# Designing a nanobody against a ferrous iron transporter FeoA-like domain-containing protein

Target sequence: MKTLKDVKCGESVKVVKLHGQGAIKRRFMDMGITKGTEVYIRKVAPLGDPVEINVRGYELSLRKEDALMIEVD

Starting nanobody, numbered sequentially along the chain: QVQLQESGGGLVQAGGSLRLSCAASGRIDSTYTMGWFRQAPGKEREFVAAIFLRDGNTYDADSVKGRFAISRDNAKNTVYLQMNSLKPEDTAVYYCAALDFSVITTNARFYDYWGQGTQVTVSS

A model of the two together, with the target as the first chain:
């Protein structure tokens, strides 16, 4: 399974699936992390956490554990 | 059930410095994200900087990178915005915002709690 953590800085990918359940999953879906959405990896911090991405024209900086839940193509 | 109160705004000459404070009260913990937005007359609210309360990692807007620094004092439930090398273009109402979620986003609509704002005016 390829996740957002496996993507190199400067690359774009499409979301295949957001794993997990409950309020955290719903919040990320509201922020645009949904199947078919393009995500650009802008920067990854030295320890791999946080990860800076662009989605739908705005920036998200998200935690490593959340990036591991975002399956990509 | 989180209340935010900004302070530290005012009038300053170009090239000067100010430090804004945002005191949080109510049910706030380390899972929250806090940050600053600003709004100049006739413009949309613009992201400035934000910080994870969990570990102090930050994200700054490109327009202020190197000049502004966000920091936190969890013991006081307070975040700060140190603004250096101020320009007339930095003139705006500065708003503190908080999000009950460990994500920093530049999109204001996702922040759950907002302060009343503090005016910063930078004269040339």
């Amino acid at each position: 399974m390829k996740t957002l953590k496996d993507v190199k800085c400067g690359e774009s990918v499409k979301v295949v699936k957001l794993h997990g359940q409950g309020a955290i999953k719903r919040r990320f879906m509201d922020m645009g992390i949904t199947k078919g959405t393009e995500v650009y990896i802008r920067k990854v911090a030295p320890l791999g956490d946080p990860v800076e991405i662009n989605v739908r024209g705005y920036e998200l900086s998200l935690r490593k554990e959340d990036a591991l839940m975002i399956e990509v193509d | 059930q989180v209340q935010l109160q900004e302070s530290g705004g005012g009038l300053v000459q170009a090239g000067g410095s100010l430090r804004l404070s945002c005191a949080a009260s109510g049910r706030i913990d380390s899972t929250y994200t806090m940050g600053w937005f600003r709004q100049a007359p006739g413009k949309e609210r613009e992201f400035v900087a934000a910080i994870f309360l969990r570990d102090g990692n930050t994200y700054d807007a490109d327009s202020v990178k190197g000049r502004f620094a966000i920091s936190r004092d969890n013991a006081k439930n307070t975040v700060y915005l140190q603004m250096n090398s101020l320009k007339p273009e930095d003139t705006a109402v500065y708003y503190c915002a908080a999000l009950d979620f460990s994500v920093i986003t530049t999109n204001a609509r996702f922040y759950d709690y907002w302060g009343q704002g503090t005016q910063v005016t930078v004269s040339s």

All structures and binding effects described here are predicted by computation, not measured in a laboratory.

## The binder's CDR3 loop

The first mutant changes T to V at position 105, where the threonine hydrogen-bonds to the backbone of target E59. Its predicted binding surpasses that of the starting design. V105 gives up the hydrogen bond and rests against target Y58 and L60, while binder V103 gains contact with target M31. Valine has a methyl group in place of threonine's hydroxyl, which probably suits these greasy neighbours better. This mutant becomes the reference, the design on which further replacements are made and against which they are judged.

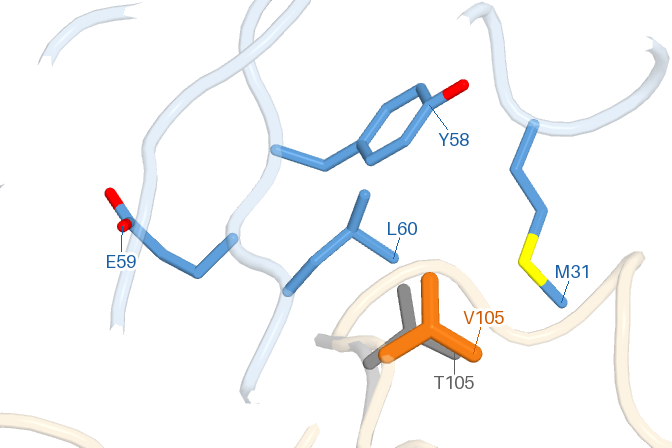
T to V at position 105 beside target M31, Y58, E59 and L60, with the old side chain gray, the new one orange and target residues blue. Dashes in these pictures mark polar contacts in a single prediction; the description keeps to bonds found in a majority of the models.

The next mutant combines L to I at position 99 with F to G at position 110. L99 only grazes target R27 and M31, whereas F110 lies against target D30, M31 and Y58. Following these replacements, the binder is expected to hold the target far less tightly. No reliable model of the complex emerges. Losing the entire ring is the likelier cause, although the two changes are not separated here.

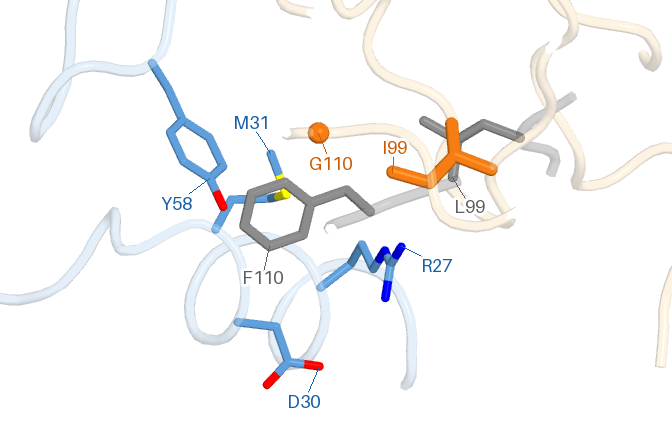
F to G at position 110 and L to I at position 99, with target R27, D30, M31 and Y58.

D to E at position 112 lengthens a side chain that forms a salt bridge with target R27. According to the prediction, this makes the binder worse at holding the target. The salt bridge survives and binder D100 gains a backbone hydrogen bond to R27, but binder V103 loses target M31. The longer side chain may shift the loop, so conserving a charge is not always enough. D112 stays.

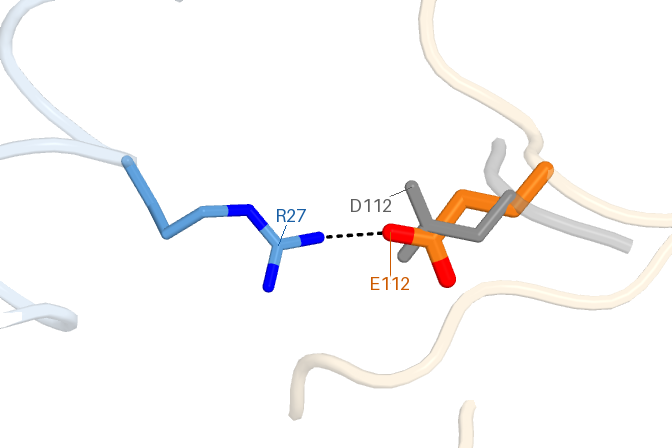
D to E at position 112, with target R27.

## CDR2 and CDR3 around target R63

R to K at position 54 is paired with L to I at position 99. R54, in CDR2, forms salt bridges with target D49 and E65 and lies against the like-charged target R63; L99 is at the fringe of the interface. Computed binding by this mutant trails that of the reference. K54 merely brushes R63 and E65, while I99 contacts target R27 and binder I104 settles against target S61. The lost salt bridges are the likely cost, since lysine lacks arginine's broad charged tip. That I99 permits a defined complex here also points toward G110 as the earlier problem.

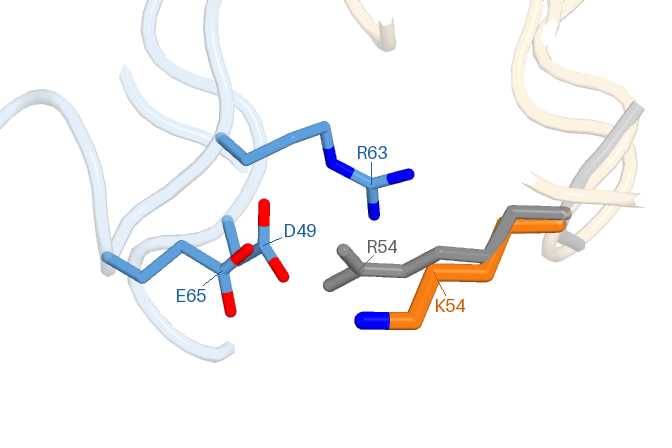
R to K at position 54, with target D49, R63 and E65.

Two adjacent CDR3 residues change next: F to M at position 101 and S to D at position 102. In the reference, F101 touches target I24 and R27, and S102 touches target R63. Following these replacements, the binder is predicted to bind more tightly. M101 keeps both neighbours and also reaches target F28 and M31, as F101 did in the starting design. D102 adds a salt bridge to R63. A flexible hydrophobic chain may fit the helix well, and an acid complements the arginine, but their contributions cannot be told apart. Both enter the reference.

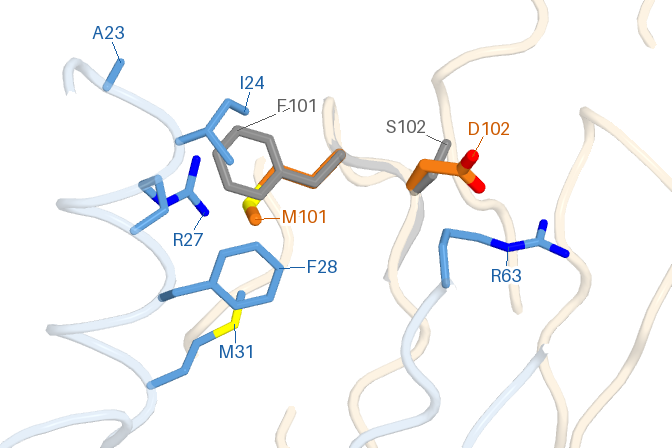
F to M at position 101 and S to D at position 102, with target I24, R27, F28, M31 and R63.

Another mutant carries D to W at position 55 and F to Y at position 110. D55 forms a salt bridge with target R63, close to target D49. F110 covers target D30, M31 and Y58, and its backbone now hydrogen-bonds to target R27. According to the prediction, the pair makes the binder far worse at holding the target. Y110 retains those contacts and adds hydrogen bonds to Y58 and the D30 backbone. W55, however, touches R63 without pairing with its charge, and binder R54 loses D49 and R63. The disturbed charge network seems the likelier cause.

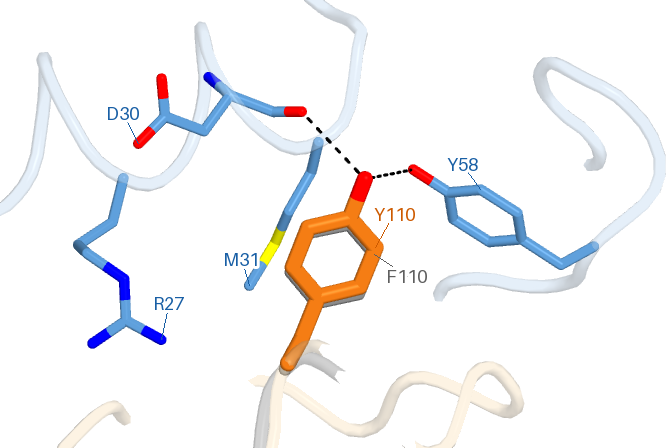
F to Y at position 110, with target R27, D30, M31 and Y58.

The following mutant changes F to A at position 52, N to M at position 57, Y to M at position 59 and F to Q at position 110. F52 rests on target P50, S61 and R63, N57 on P50, Y59 on target E52 and E59, and F110 on target D30, M31 and Y58. Predicted binding falls far behind that of the reference. A52 scarcely reaches R63, Q110 no longer lies against D30 or Y58, and binder R54 loses its salt bridge to target D49. Both methionines spread onto further target residues, but this apparently cannot compensate for the missing rings at 52 and 110.

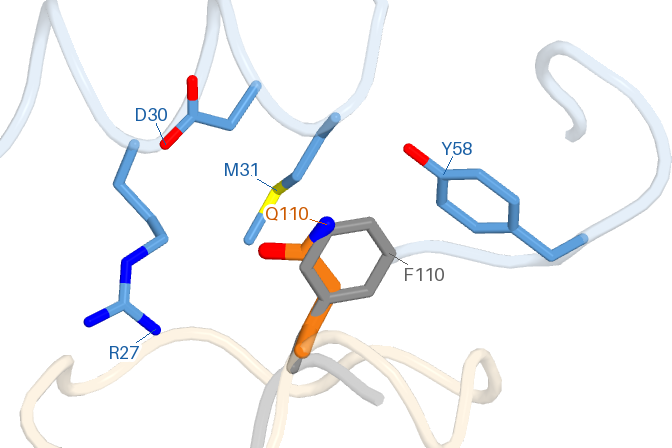
F to Q at position 110, with target R27, D30, M31 and Y58.

## The target's strand and the charges nearby

I to R at position 104 alters a residue that lies against target S61 and shares a backbone-to-backbone hydrogen bond with it. Following this replacement, the binder is expected to bind far less tightly. The model cannot place it on the target with confidence. Arginine could make the same backbone bond, so the side chain is presumably responsible: a long, charged group may not fit where the loop runs along the target's strand.

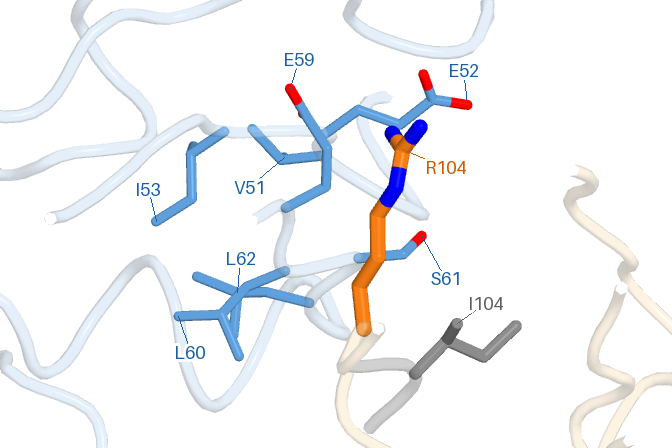
I to R at position 104, laid onto the reference pose, with target E52, E59, L60, S61 and L62.

R to W at position 54 changes the residue that bridges target D49 and E65. According to the prediction, this makes the binder far worse at holding the target. Its position in the complex becomes uncertain. Tryptophan is bulky and cannot form salt bridges, and together with the lysine result this suggests that arginine's shape and charge both matter.

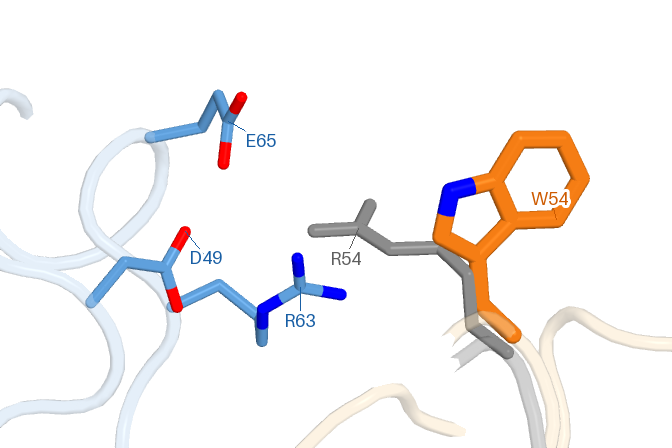
R to W at position 54, with target D49, R63 and E65.

A broader mutant combines R to Q at position 54, L to V at position 99, V to I at position 105 and D to L at position 112. R54 pairs with target D49 and E65, L99 skims target R27 and M31, V105 contacts target Y58 and L60, and D112 pairs with R27. Modelled binding lags far behind that of the reference. No dependable pose is found. Removing salt bridges on both sides of the interface could explain this, leaving the effects of V99 and I105 unknown.

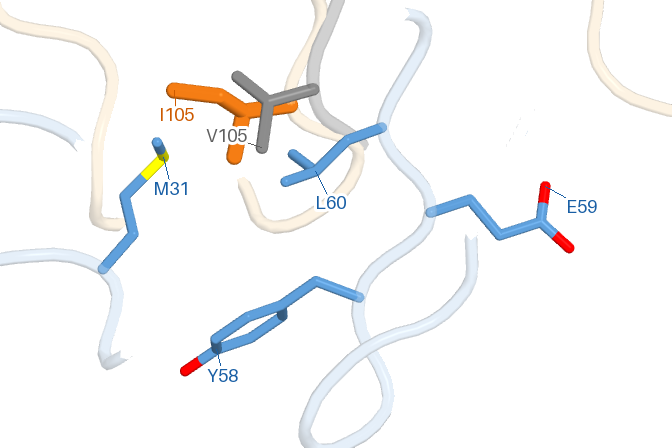
V to I at position 105, with target M31, Y58, E59 and L60.

## Binder positions 52 and 110 and their surroundings

The next mutant has T to S at positions 31 and 33, F to Y at position 52 and Y to M at position 59. Neither CDR1 threonine touches the target consistently. F52 lies on target P50, S61 and R63, and Y59 on target E52 and E59. Following these replacements, the binder is predicted to bind more tightly. Y52 preserves the ring's contacts and adds hydrogen bonds to the side chain and backbone of S61. M59 keeps the same neighbours, and the serines make no lasting contact. Binder R54 no longer presses on R63, and binder D55 is no longer near the like-charged target D49. The new hydroxyl at 52 is a plausible source of the gain, though it is not tested alone. All four replacements join the reference.

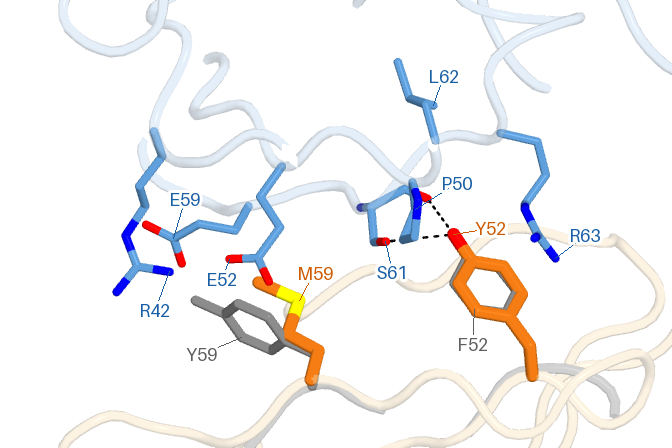
F to Y at position 52 and Y to M at position 59, with target P50, E52, E59, S61 and R63.

Y to S at position 52 comes with F to V at position 110. Y52 contacts target P50, S61 and R63, and F110 contacts target D30, M31 and Y58. According to the prediction, these replacements make the binder far worse at holding the target. S52 only grazes R63, and V110 retains just M31 and the backbone bond to target R27, although binder V103 gains target L62. Serine's hydroxyl probably cannot reach S61 without the ring to carry it, and both smaller residues leave target surface uncovered.

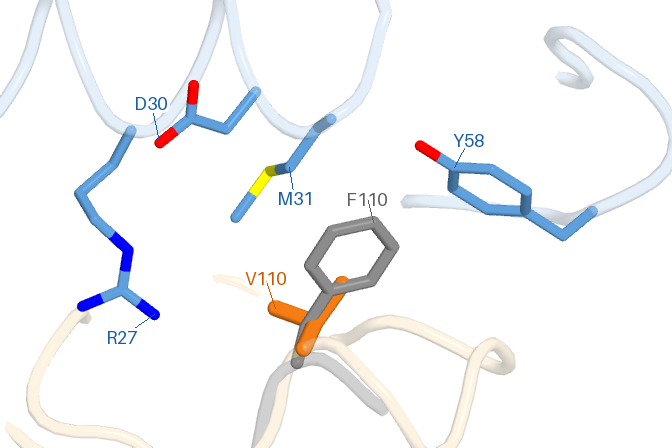
F to V at position 110, with target R27, D30, M31 and Y58.

F to H at position 110 changes only the residue over target D30, M31 and Y58. Predicted binding by this mutant resembles that of the reference. H110 keeps D30, M31 and the backbone bond to target R27, but loses Y58. A flat ring over D30 and M31 may therefore be sufficient, even a smaller and more polar one. The reference retains F110.

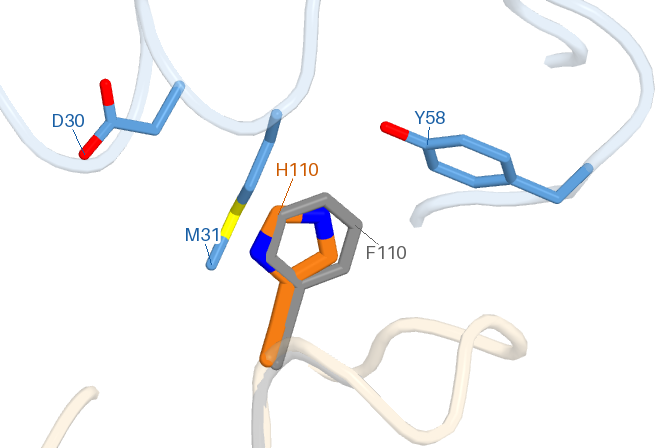
F to H at position 110, with target D30, M31 and Y58.

Y to R at position 52 is joined by L to N at position 99. Y52 hydrogen-bonds to target S61 and touches target P50 and R63, while L99 makes glancing contact with target R27 and M31. Following these replacements, the binder is expected to bind far less tightly. The predicted complex is unreliable. R52 would put a positive charge beside R63, and the polar N99 might unsettle the base of CDR3.

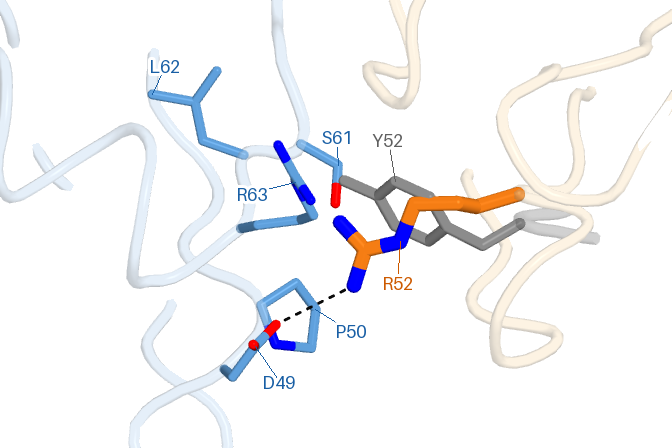
Y to R at position 52, with target D49, P50, S61 and R63.

## Across the CDR2 and CDR3 contacts

Another mutant combines Y to L at position 52, D to R at position 55, L to E at position 99 and V to E at position 105. Y52 sits on target P50, S61 and R63, D55 pairs with R63, L99 brushes target R27 and M31, and V105 lies against target Y58 and L60. According to the prediction, the set makes the binder far worse at holding the target. No clear binding arrangement results. R55 would repel R63, E105 would bring charge to a hydrophobic contact, and L52 lacks the hydroxyl for S61; any of these could contribute.

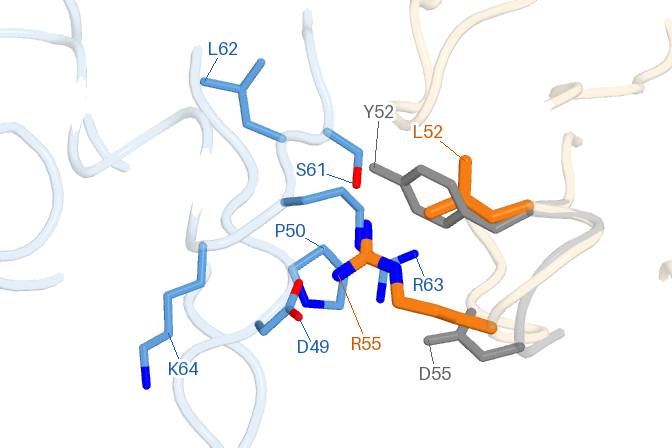
Y to L at position 52 and D to R at position 55, laid onto the reference pose, with target D49, P50, S61 and R63.

Y to R at position 52 returns, with D to S at position 102, A to L at position 108 and F to L at position 110. Y52 contacts target P50, S61 and R63, and D102 pairs with R63 near target E65. A108 has no regular target partner, and F110 covers target D30, M31 and Y58. Computed binding is far weaker than that of the reference. The binder's placement is again unresolved. Adding a positive charge near R63 while removing one of its acidic partners is probably unfavorable, as may be losing the ring at 110.

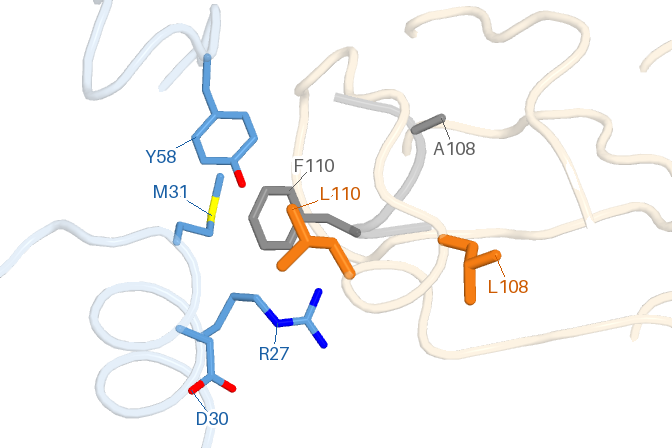
F to L at position 110 and A to L at position 108, with target R27, D30, M31 and Y58.

Within CDR3, a mutant changes I to L at position 104, V to D at position 105, R to F at position 109 and F to M at position 110. I104 makes its backbone bond with target S61, V105 touches target Y58 and L60, R109 just reaches target D30, and F110 lies on target D30, M31 and Y58. Following these replacements, the binder is predicted to bind far less tightly. The model settles on no trustworthy pose. An acid against Y58 and L60 is a likely liability, though the other changes may share the responsibility.

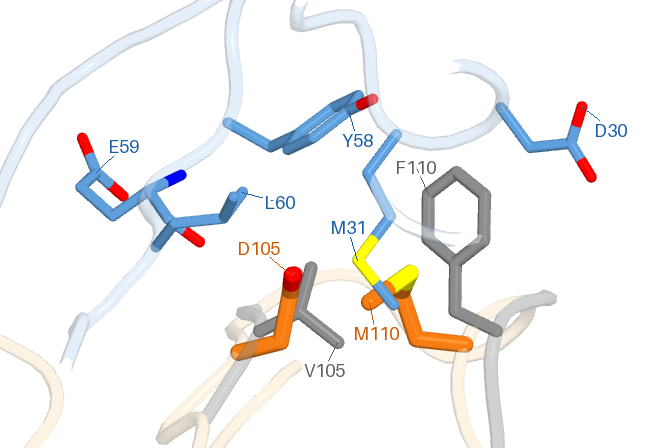
F to M at position 110 and V to D at position 105, laid onto the reference pose, with target D30, M31, Y58, E59 and L60.

## What the target wants from a binder

The best design overall carries S31, S33, Y52, M59, M101, D102 and V105. It is predicted to bind far better than the starting nanobody, and its interface is modelled with confidence.

Its sequence is: QVQLQESGGGLVQAGGSLRLSCAASGRIDSSYSMGWFRQAPGKEREFVAAIYLRDGNTMDADSVKGRFAISRDNAKNTVYLQMNSLKPEDTAVYYCAALDMDVIVTNARFYDYWGQGTQVTVSS

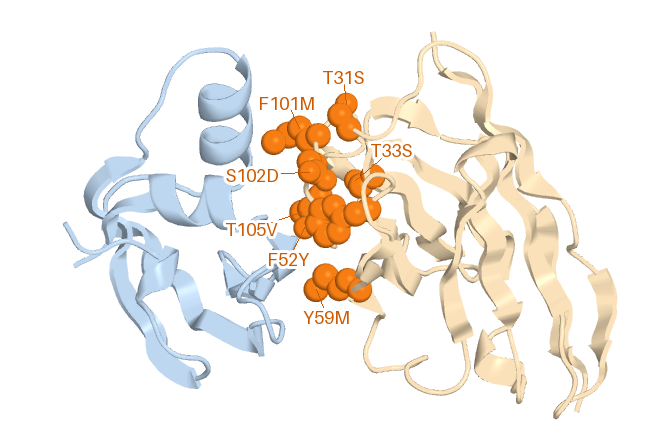
The whole final complex, with the target pale blue, the binder pale orange and the side chains that differ from the start as orange spheres.

The predictions favor a CDR3 that runs along the target's strand, with binder I104 and T106 making backbone hydrogen bonds to target S61 and E59. Its side chains should cover the neighbouring hydrophobic surface: M101 on target I24, F28 and M31, V103 on F28, and V105 on target Y58 and L60. Position 110 appears to need a ring over target D30 and M31, with phenylalanine and histidine performing alike.

Around this core, the predictions favor a tyrosine at binder position 52, whose ring covers target P50 and whose hydroxyl can reach S61. Aspartates meet the target's arginines: binder D55 and D102 pair with R63, D112 with R27, and framework D62 with R42. Arginine remains the preferred residue at binder position 54, although its salt bridges are not among the final model's clear contacts.

The predictions argue against arginine at 104, tryptophan at 54 and glutamate at 112, each tested alone. With less certainty, because the replacements come in groups, they also discourage acids at 105, positive charge at 52 or 55, and removing the rings at 52 and 110.